# Mutating a minibinder against a Cellulomonas OmpR/PhoB-type domain

The target is an OmpR/PhoB-type domain-containing protein from Cellulomonas, possibly just one domain of it: MTATTTDQRTLVVGDLELDEVSGEVTRAGDPIHLTPTERALLTYFMRNPRRVLSKRMILDRVWRDDRGGADGVVELYVSYLRRKIDRGRAPMLHTQRGIGYVLRPPL

The starting design is a helical minibinder of 90 residues: SYSIEDIALELLQLILGGKISYSVLKEIIKILSSKDSGKEQSKKVTKLLKEKYPNDPFLKKIFAMSEEEQKEMFANLREMMIKIGLIKKQ

Predicted structure:
């Protein structure tokens, strides 16, 4: 049996697309430049659409070896990511106060 | 392409991810918390990083920036480090 590549190269949530091979990200077809860390953060959200991710879950997944920059780090990077993907568009990255964050398709 | 803010954010990640040693981090905090001008702080941190990590591909981007761009980048880094509690407000 010849193994067929079933790896998904492009993650899609609403009009947000991320190519896992090239690292290219678009929102409604418009390119968005992300740093490597912002892309890792977005990838985690896009693999868990509509699921609230706690600050702890985000730290553990993206910053594997926490270095004392606990909740403040997540808030900082989510803020920068939100500025890039939601600016001038229907919001997709939402805060659930006291719980965490969630990525949803735009309404 | 990276903005100056993006470069600062990624340097912060190198710090938080442990690629920058703890001893170097303590020196960076000391320099950025000092009363030196932003220009002097930028020069000192750049020199420190060049000495400790001369061949890091990302840091080489910082080394190649103009002095004014480095000053702006480290000003952004300082503000980020204040926001997450690595540096005490002055």
């Amino acid at each position: 049996m010849t193994a067929t590549t079933t790896d998904q190269r492009t993650l899609v949530v609403g009009d947000l697309e991320l190519d896992e091979v090239s690292g290219e990200v678009t929102r409604a077809g418009d390119p968005i430049h992300l740093t490597p860390t912002e892309r890792a953060l977005l990838t985690y959200f896009m693999r868990n659409p509509r699921r609230v991710l706690s600050k702890r879950m985000i730290l553990d997944r993206v910053w594997r070896d926490d270095r004392g920059g606990a909740d403040g780090v997540v808030e900082l990077y989510v803020s920068y990511l939100r500025r890039k993907i939601d600016r001038g568009r229907a919001p997709m990255l939402h805060t659930q106060r006291g719980i965490g964050y969630v990525l949803r398709p735009p309404l | 392409s990276y903005s100056i803010e993006d470069i600062a954010l990624e340097l912060l990640q190198l710090i938080l991810g442990g690629k920058i040693s703890y001893s170097v981090l303590k020196e960076i905090i000391k320099i950025l918390s000092s009363k030196d001008s932003g220009k002097e702080q930028s020069k000192k941190v750049t020199k420190l990083l060049k000495e400790k990590y001369p061949n890091d591909p990302f840091l080489k981007k910082i080394f190649a920036m103009s002095e004014e761009e480095q000053k702006e980048m480290f000003a952004n880094l300082r503000e980020m480090m204040i926001k997450i509690g690595l540096i005490k407000k002055q």

The target site includes helical residues P36, T37, E38, V73, L76, Y77, Y80, R83 and K84, along with loop residues such as H33, T35, W63, D65, D66 and R67. All structures and effects on binding described here come from computation, not from experiments.

Each design mutates the best design so far. At first that is the starting design, which cannot be placed reliably on the target.

## Design 1: L to A at position 9, E to P at position 10

These mutations are predicted to make the binder less potent than the start. Neither version docks convincingly, so there are no contacts to compare. Both changes lie in helix 1, where alanine removes hydrophobic surface and proline may disrupt backbone hydrogen bonding.

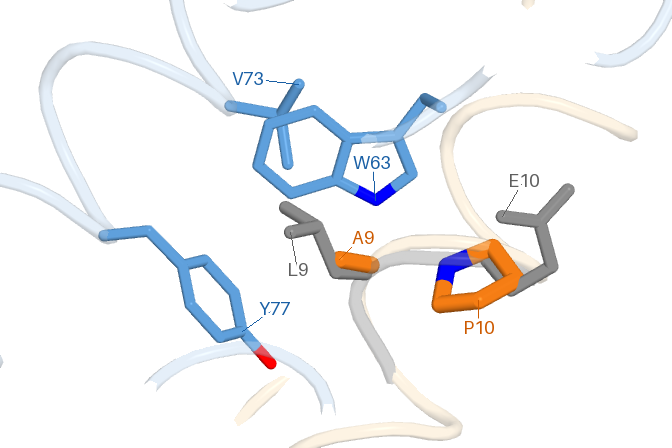
L to A at position 9 and E to P at position 10, with the old binder laid onto the new pose, old side chains gray, new ones orange and target W63, V73 and Y77 blue. Throughout, dashed lines are the polar contacts of just the one model drawn; a bond that most other predictions lack is treated as absent in the text.

## Design 2: L to W at position 9, G to E at position 18

Predicted engagement with the target fades. Tryptophan adds bulk to helix 1, and glutamate puts a charge in a loop. The binder's placement remains uncertain, leaving the cause open.

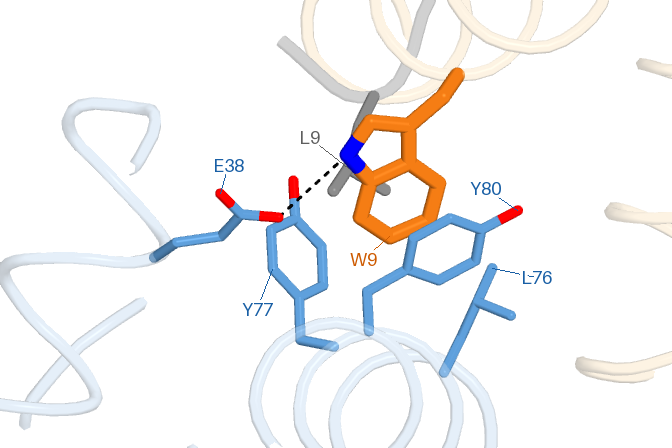
L to W at position 9, with target E38, L76, Y77 and Y80.

## Design 3: K to V at position 83, I to F at position 84

Modeling suggests that the binder loses affinity. Helix 5 trades a charge for a branched side chain and gains an aromatic ring, but no dependable contacts emerge to explain the loss.

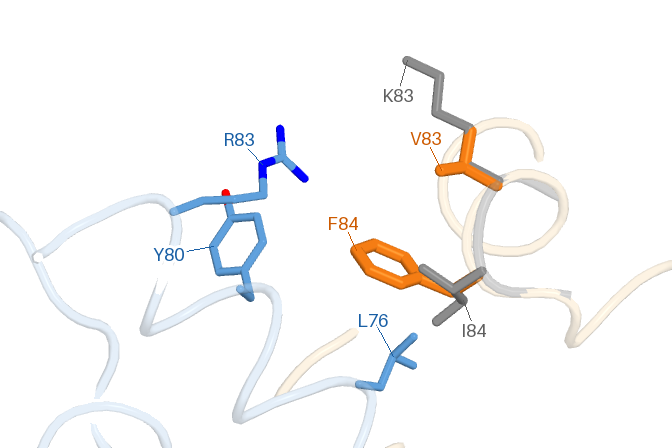
K to V at position 83 and I to F at position 84, with target L76, Y80 and R83 and the old binder laid onto the new pose.

## Design 4: I to S at position 15, M to S at position 80

With these mutations, computed affinity decreases. Small polar serines replace hydrophobic residues in helices 1 and 5, which could weaken packing, although there is still no reliable interface to inspect.

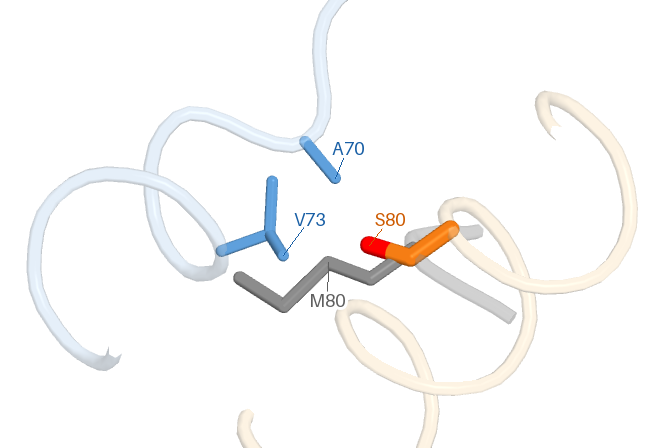
M to S at position 80, with target A70 and V73 and the old binder laid onto the new pose.

## Design 5: G to Y at position 18

This mutation is predicted to make the binder more potent, and it is carried forward. The glycine version has no settled placement, whereas this one does, with the new loop tyrosine just grazing target R67. So light a contact hardly explains the gain. Replacing flexible glycine may also restrain the loop after helix 1.

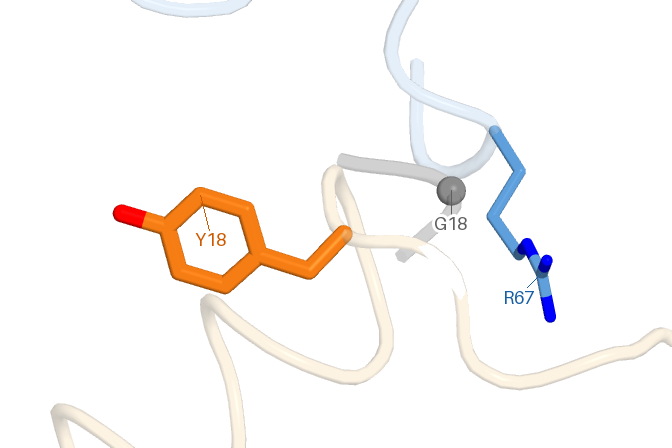
G to Y at position 18, with target R67.

## Design 6: E to R at position 5

Modeled engagement fades sharply against the best design so far. Binder E5, in helix 1, rests against target Y80 and forms a salt bridge with target R83. With arginine, the binder has no reliable placement. The charge reversal probably turns attraction to R83 into repulsion.

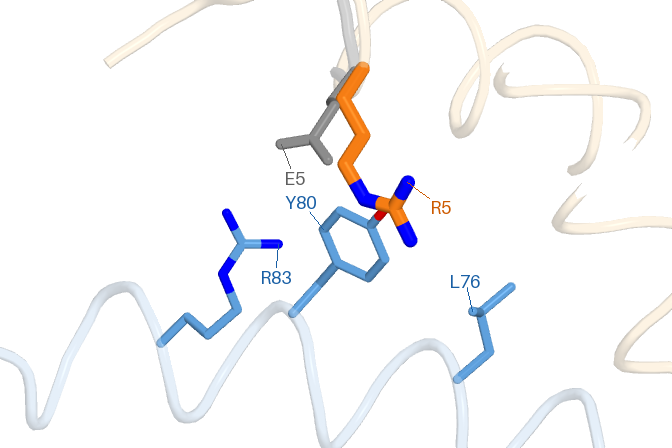
E to R at position 5, laid onto the earlier pose, with target L76, Y80 and R83.

## Design 7: E to Y at position 5, L to Q at position 16

Modeling suggests a large loss of affinity, and the docking becomes uncertain. Tyrosine cannot reproduce the salt bridge from binder E5 to target R83. Further along helix 1, L16 lies against target V73 and makes a backbone-to-backbone hydrogen bond with target R67. Glutamine could keep that bond but is a more polar neighbor for valine. Either mutation may be responsible.

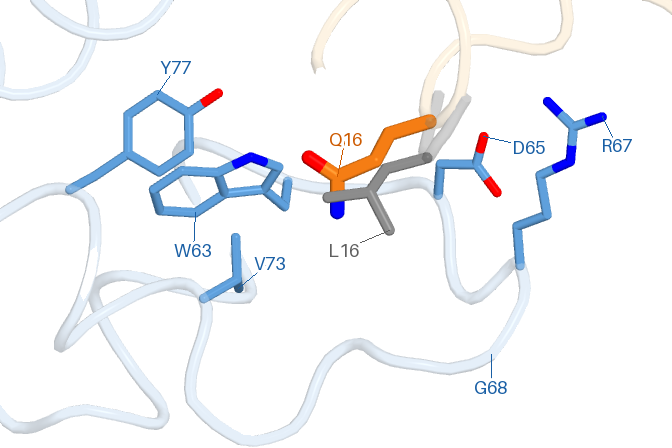
L to Q at position 16, with target W63, R67, V73 and Y77.

## Design 8: Y to R at position 22, S to A at position 42

Predicted affinity falls steeply, and the binder loses its defined placement. Beforehand, Y22 in helix 2 only brushes target R67, and S42 in helix 3 has no lasting target contact. These contacts do not explain so large a loss, though repulsion from R67 or a disturbed binder fold might.

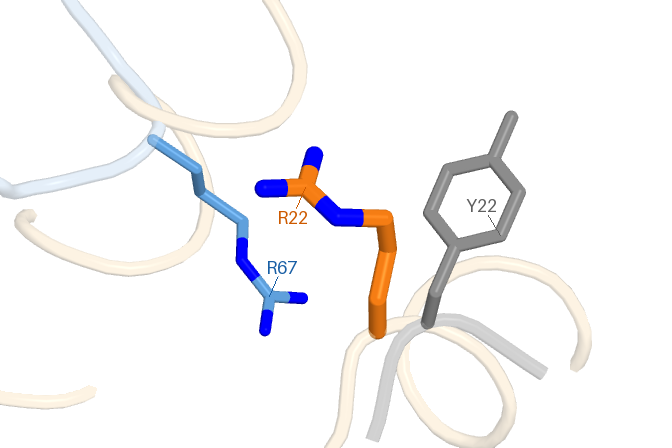
Y to R at position 22, laid onto the earlier pose, with target R67.

## Design 9: E to L at position 10, L to K at position 16

This pair is expected to leave the binder far less potent. Binder E10 sits against target P36, and binder L16 against target V73, but the variant cannot be docked with confidence. Putting lysine's charge against a hydrophobic surface is a plausible cost, though it cannot be separated from the loss of the glutamate.

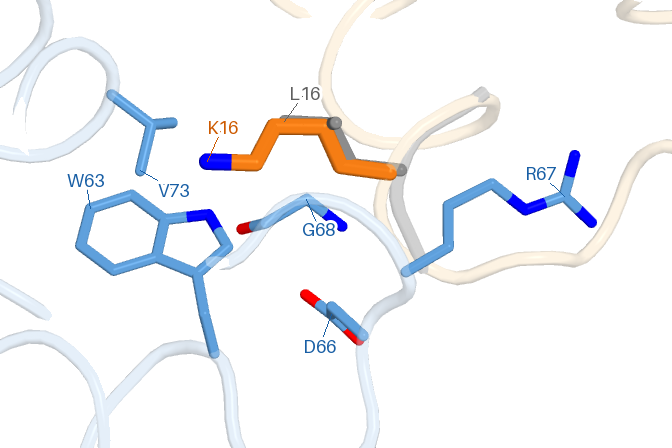
L to K at position 16, laid onto the earlier pose, with target W63, D66, R67 and V73.

## Design 10: Y to K at position 2, M to A at position 80

Computed engagement weakens greatly, leaving no clear binding arrangement. Binder Y2 has no persistent target contact here, while binder M80, in helix 5, nestles against target L76 and Y80. Alanine is probably too short to fill that space, although the new lysine may also contribute.

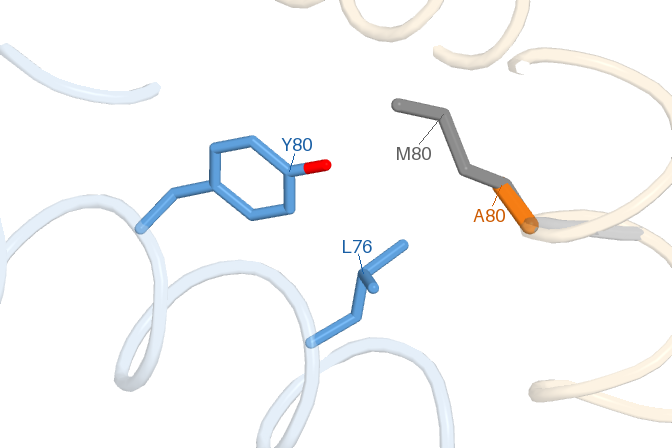
M to A at position 80, laid onto the earlier pose, with target L76 and Y80.

## Design 11: Q to D at position 13, K to S at position 83

Modeling suggests a large gain in affinity, and both mutations join Y18 in the best design so far. Binder Q13, in helix 1, touches target T37 and hydrogen bonds to target W63. D13 keeps the T37 packing and exchanges the W63 bond for hydrogen bonds to target T35, T37 and Y77 and to the T37 backbone. A short carboxylate seems well suited to this cluster of donors.

Binder K83 grazes target L76, and S83 likewise only skims target D71, G72 and L76. Elsewhere, binder L12 and L16 gain packing against target Y77, and binder D6 shifts its packing from target T35 to H33. The contacts point toward the aspartate, but neither mutation is tested alone.

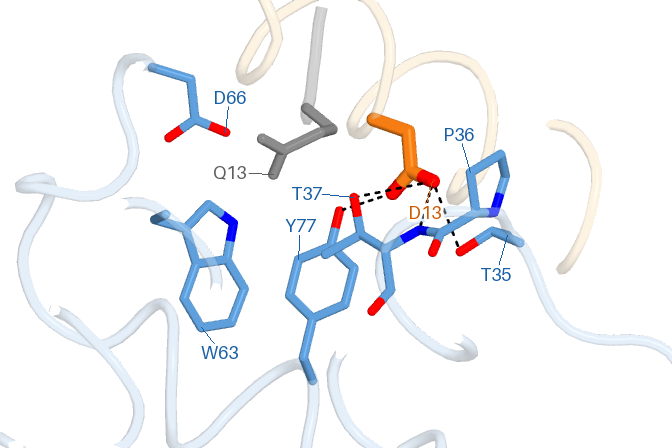
Q to D at position 13, with target T35, T37, W63 and Y77.

## Design 12: L to F at position 11, Y to F at position 18

Expected affinity drops sharply, and the placement becomes unreliable. Binder L11 makes no steady contact with the target, while binder Y18 now lies against target D66 and R67. Losing the tyrosine hydroxyl may matter beside that charged loop, or a larger residue at position 11 may crowd the binder's own helices.

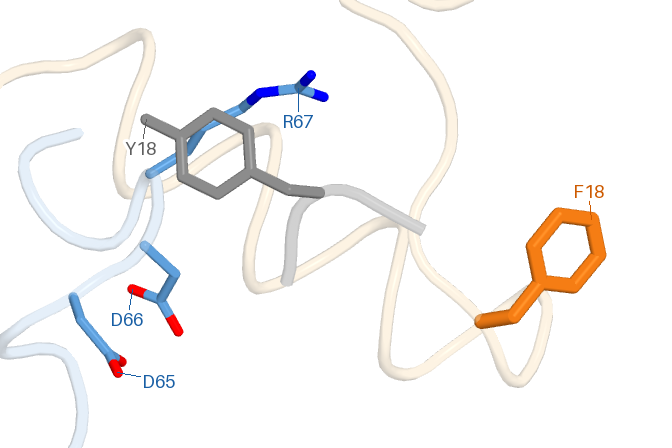
Y to F at position 18, laid onto the earlier pose, with target D65, D66 and R67.

## Design 13: L to R at position 9

This mutation is predicted to make the binder much less potent. Binder L9 fits among target T35, E38, Y77 and Y80, and with arginine no convincing complex forms. Despite the nearby glutamate, this spot appears to favor a medium-sized hydrophobic side chain. The earlier alanine and tryptophan results agree, although both involve a second mutation.

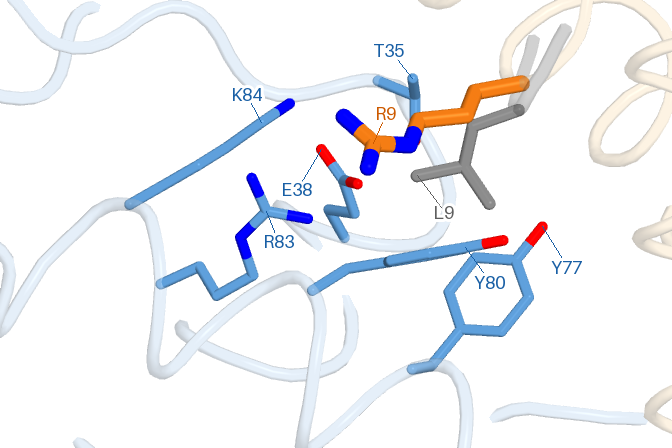
L to R at position 9, with target T35, E38, Y77 and Y80.

## Design 14: Y to H at position 2, E to Y at position 5

Predicted engagement falls away steeply, along with any dependable docking. Binder Y2 leans on target H33 at this stage. Binder E5 packs and hydrogen bonds with target Y80 and pairs with target R83. Every design replacing E5 fares much worse, suggesting that its carboxylate matters, though histidine may add to this loss.

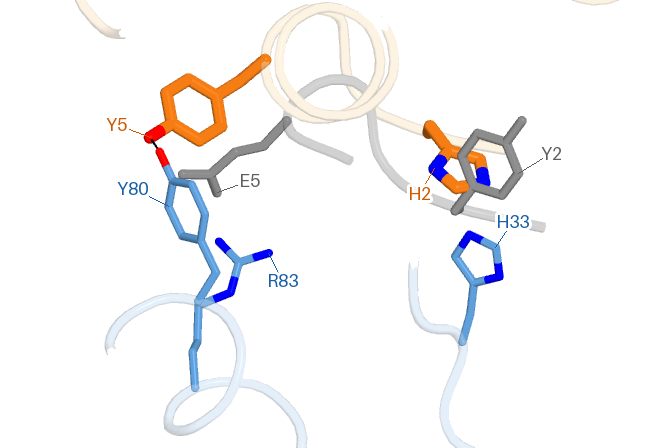
Y to H at position 2 and E to Y at position 5, with target H33, Y80 and R83.

## Design 15: D to E at position 13, T to I at position 46

Modeling suggests that the binder loses much of its affinity and its defined position. Binder T46, in helix 3, has no stable target contact, whereas binder D13 hydrogen bonds to target T35, T37 and Y77. Glutamate keeps the charge but is a methylene longer and may overshoot those partners. An effect of isoleucine on the fold remains possible.

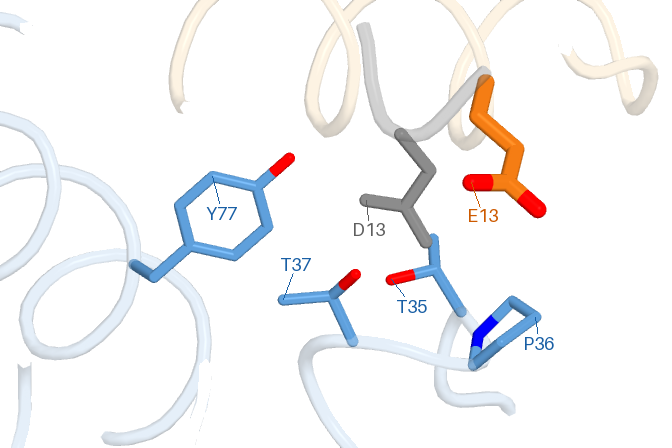
D to E at position 13, laid onto the earlier pose, with target T35, P36, T37 and Y77.

## Design 16: D to L at position 6, D to S at position 36

Computed affinity increases, and both mutations are kept. Binder D6, in helix 1, touches target H33 and forms a salt bridge with target K84. L6 instead rests against target Y80 and K84, where covering the ring and lysine's hydrocarbon stem may outweigh the lost charge pair. Binder loop position 36 has no regular target contact before or after, but could contribute indirectly.

Binder Y2 also moves from target H33 to R83, binder E10 gains a hydrogen bond to target H33, and binder D13 settles against target T35. Binder L12 loses its packing with target Y77.

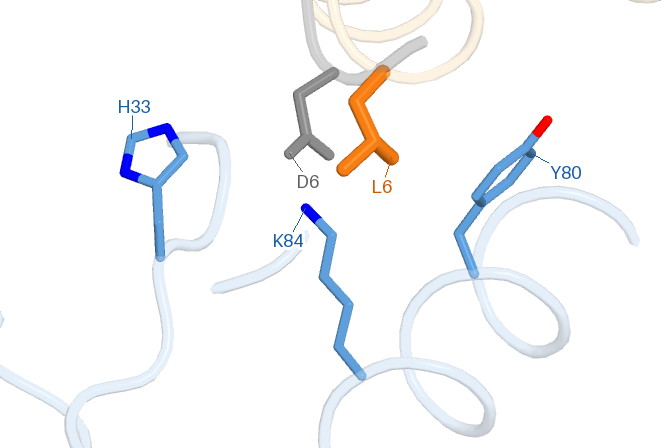
D to L at position 6, with target H33, Y80 and K84.

## Design 17: L to F at position 12, G to L at position 85

These mutations are predicted to leave the binder far less potent. Binder L12 lightly touches target L76 and Y77, while F12 presses against target Y80 and the whole binder shifts. Binder loop position 85 has no consistent target contact in either version.

The backbones of binder L16 and G17 gain hydrogen bonds to target W63 and R67, respectively. However, binder Y2 leaves target R83, and binder E5 loses its packing and hydrogen bond with target Y80. The larger ring may lever the start of helix 1 away, though replacing the glycine could also matter.

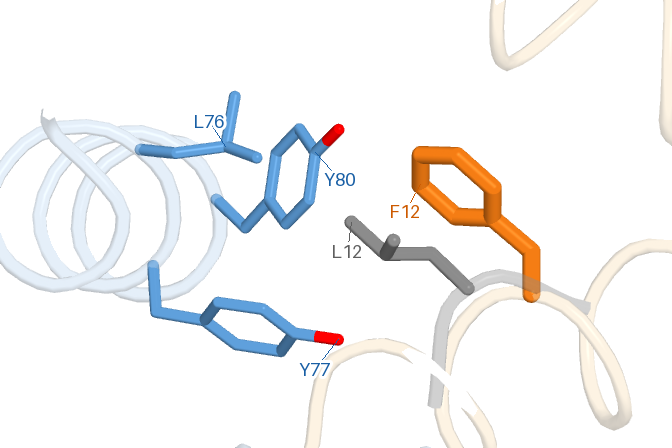
L to F at position 12, with target L76, Y77 and Y80.

## The best design overall

Design 16 is the best, with far stronger predicted binding than the start. It carries D to L at position 6, Q to D at 13, G to Y at 18, D to S at 36 and K to S at 83.

Its sequence is: SYSIELIALELLDLILGYKISYSVLKEIIKILSSKSSGKEQSKKVTKLLKEKYPNDPFLKKIFAMSEEEQKEMFANLREMMISIGLIKKQ

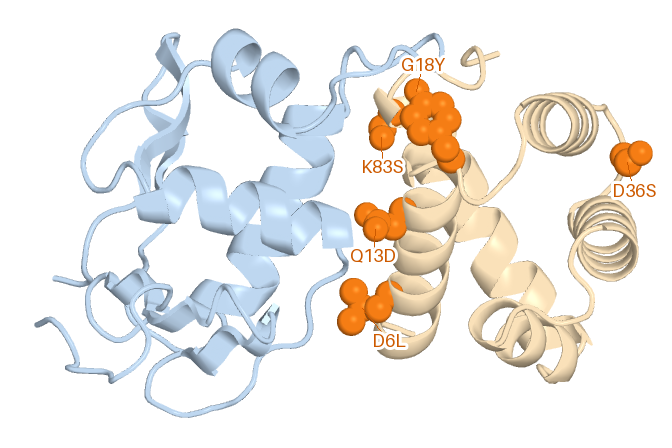
The whole final complex, with the target pale blue, the binder pale orange and side chains that differ from the start as orange spheres.

## What this target wants from a binder

The predictions favor an interface built on helix 1, with acidic side chains flanking hydrophobic ones. Glutamate at binder position 5 meets target Y80 and R83, and aspartate at 13 meets target T35, T37 and Y77, supported by binder E10 at target H33. Leucines at 6, 9 and 16 together cover target Y77 and Y80. From helix 5, M80 and I84 extend that hydrophobic cover to target V73 and L76. Tyrosine is favored at binder position 18, beside target D65 and R67, while the backbones of binder I15 and I20 hydrogen bond to that arginine.

The predictions argue most directly against arginine at binder positions 5 and 9. Paired mutations suggest also avoiding a longer acid at 13, polar or charged residues at 16, a small residue at 80, aromatic bulk at 11 or 12, and proline within helix 1.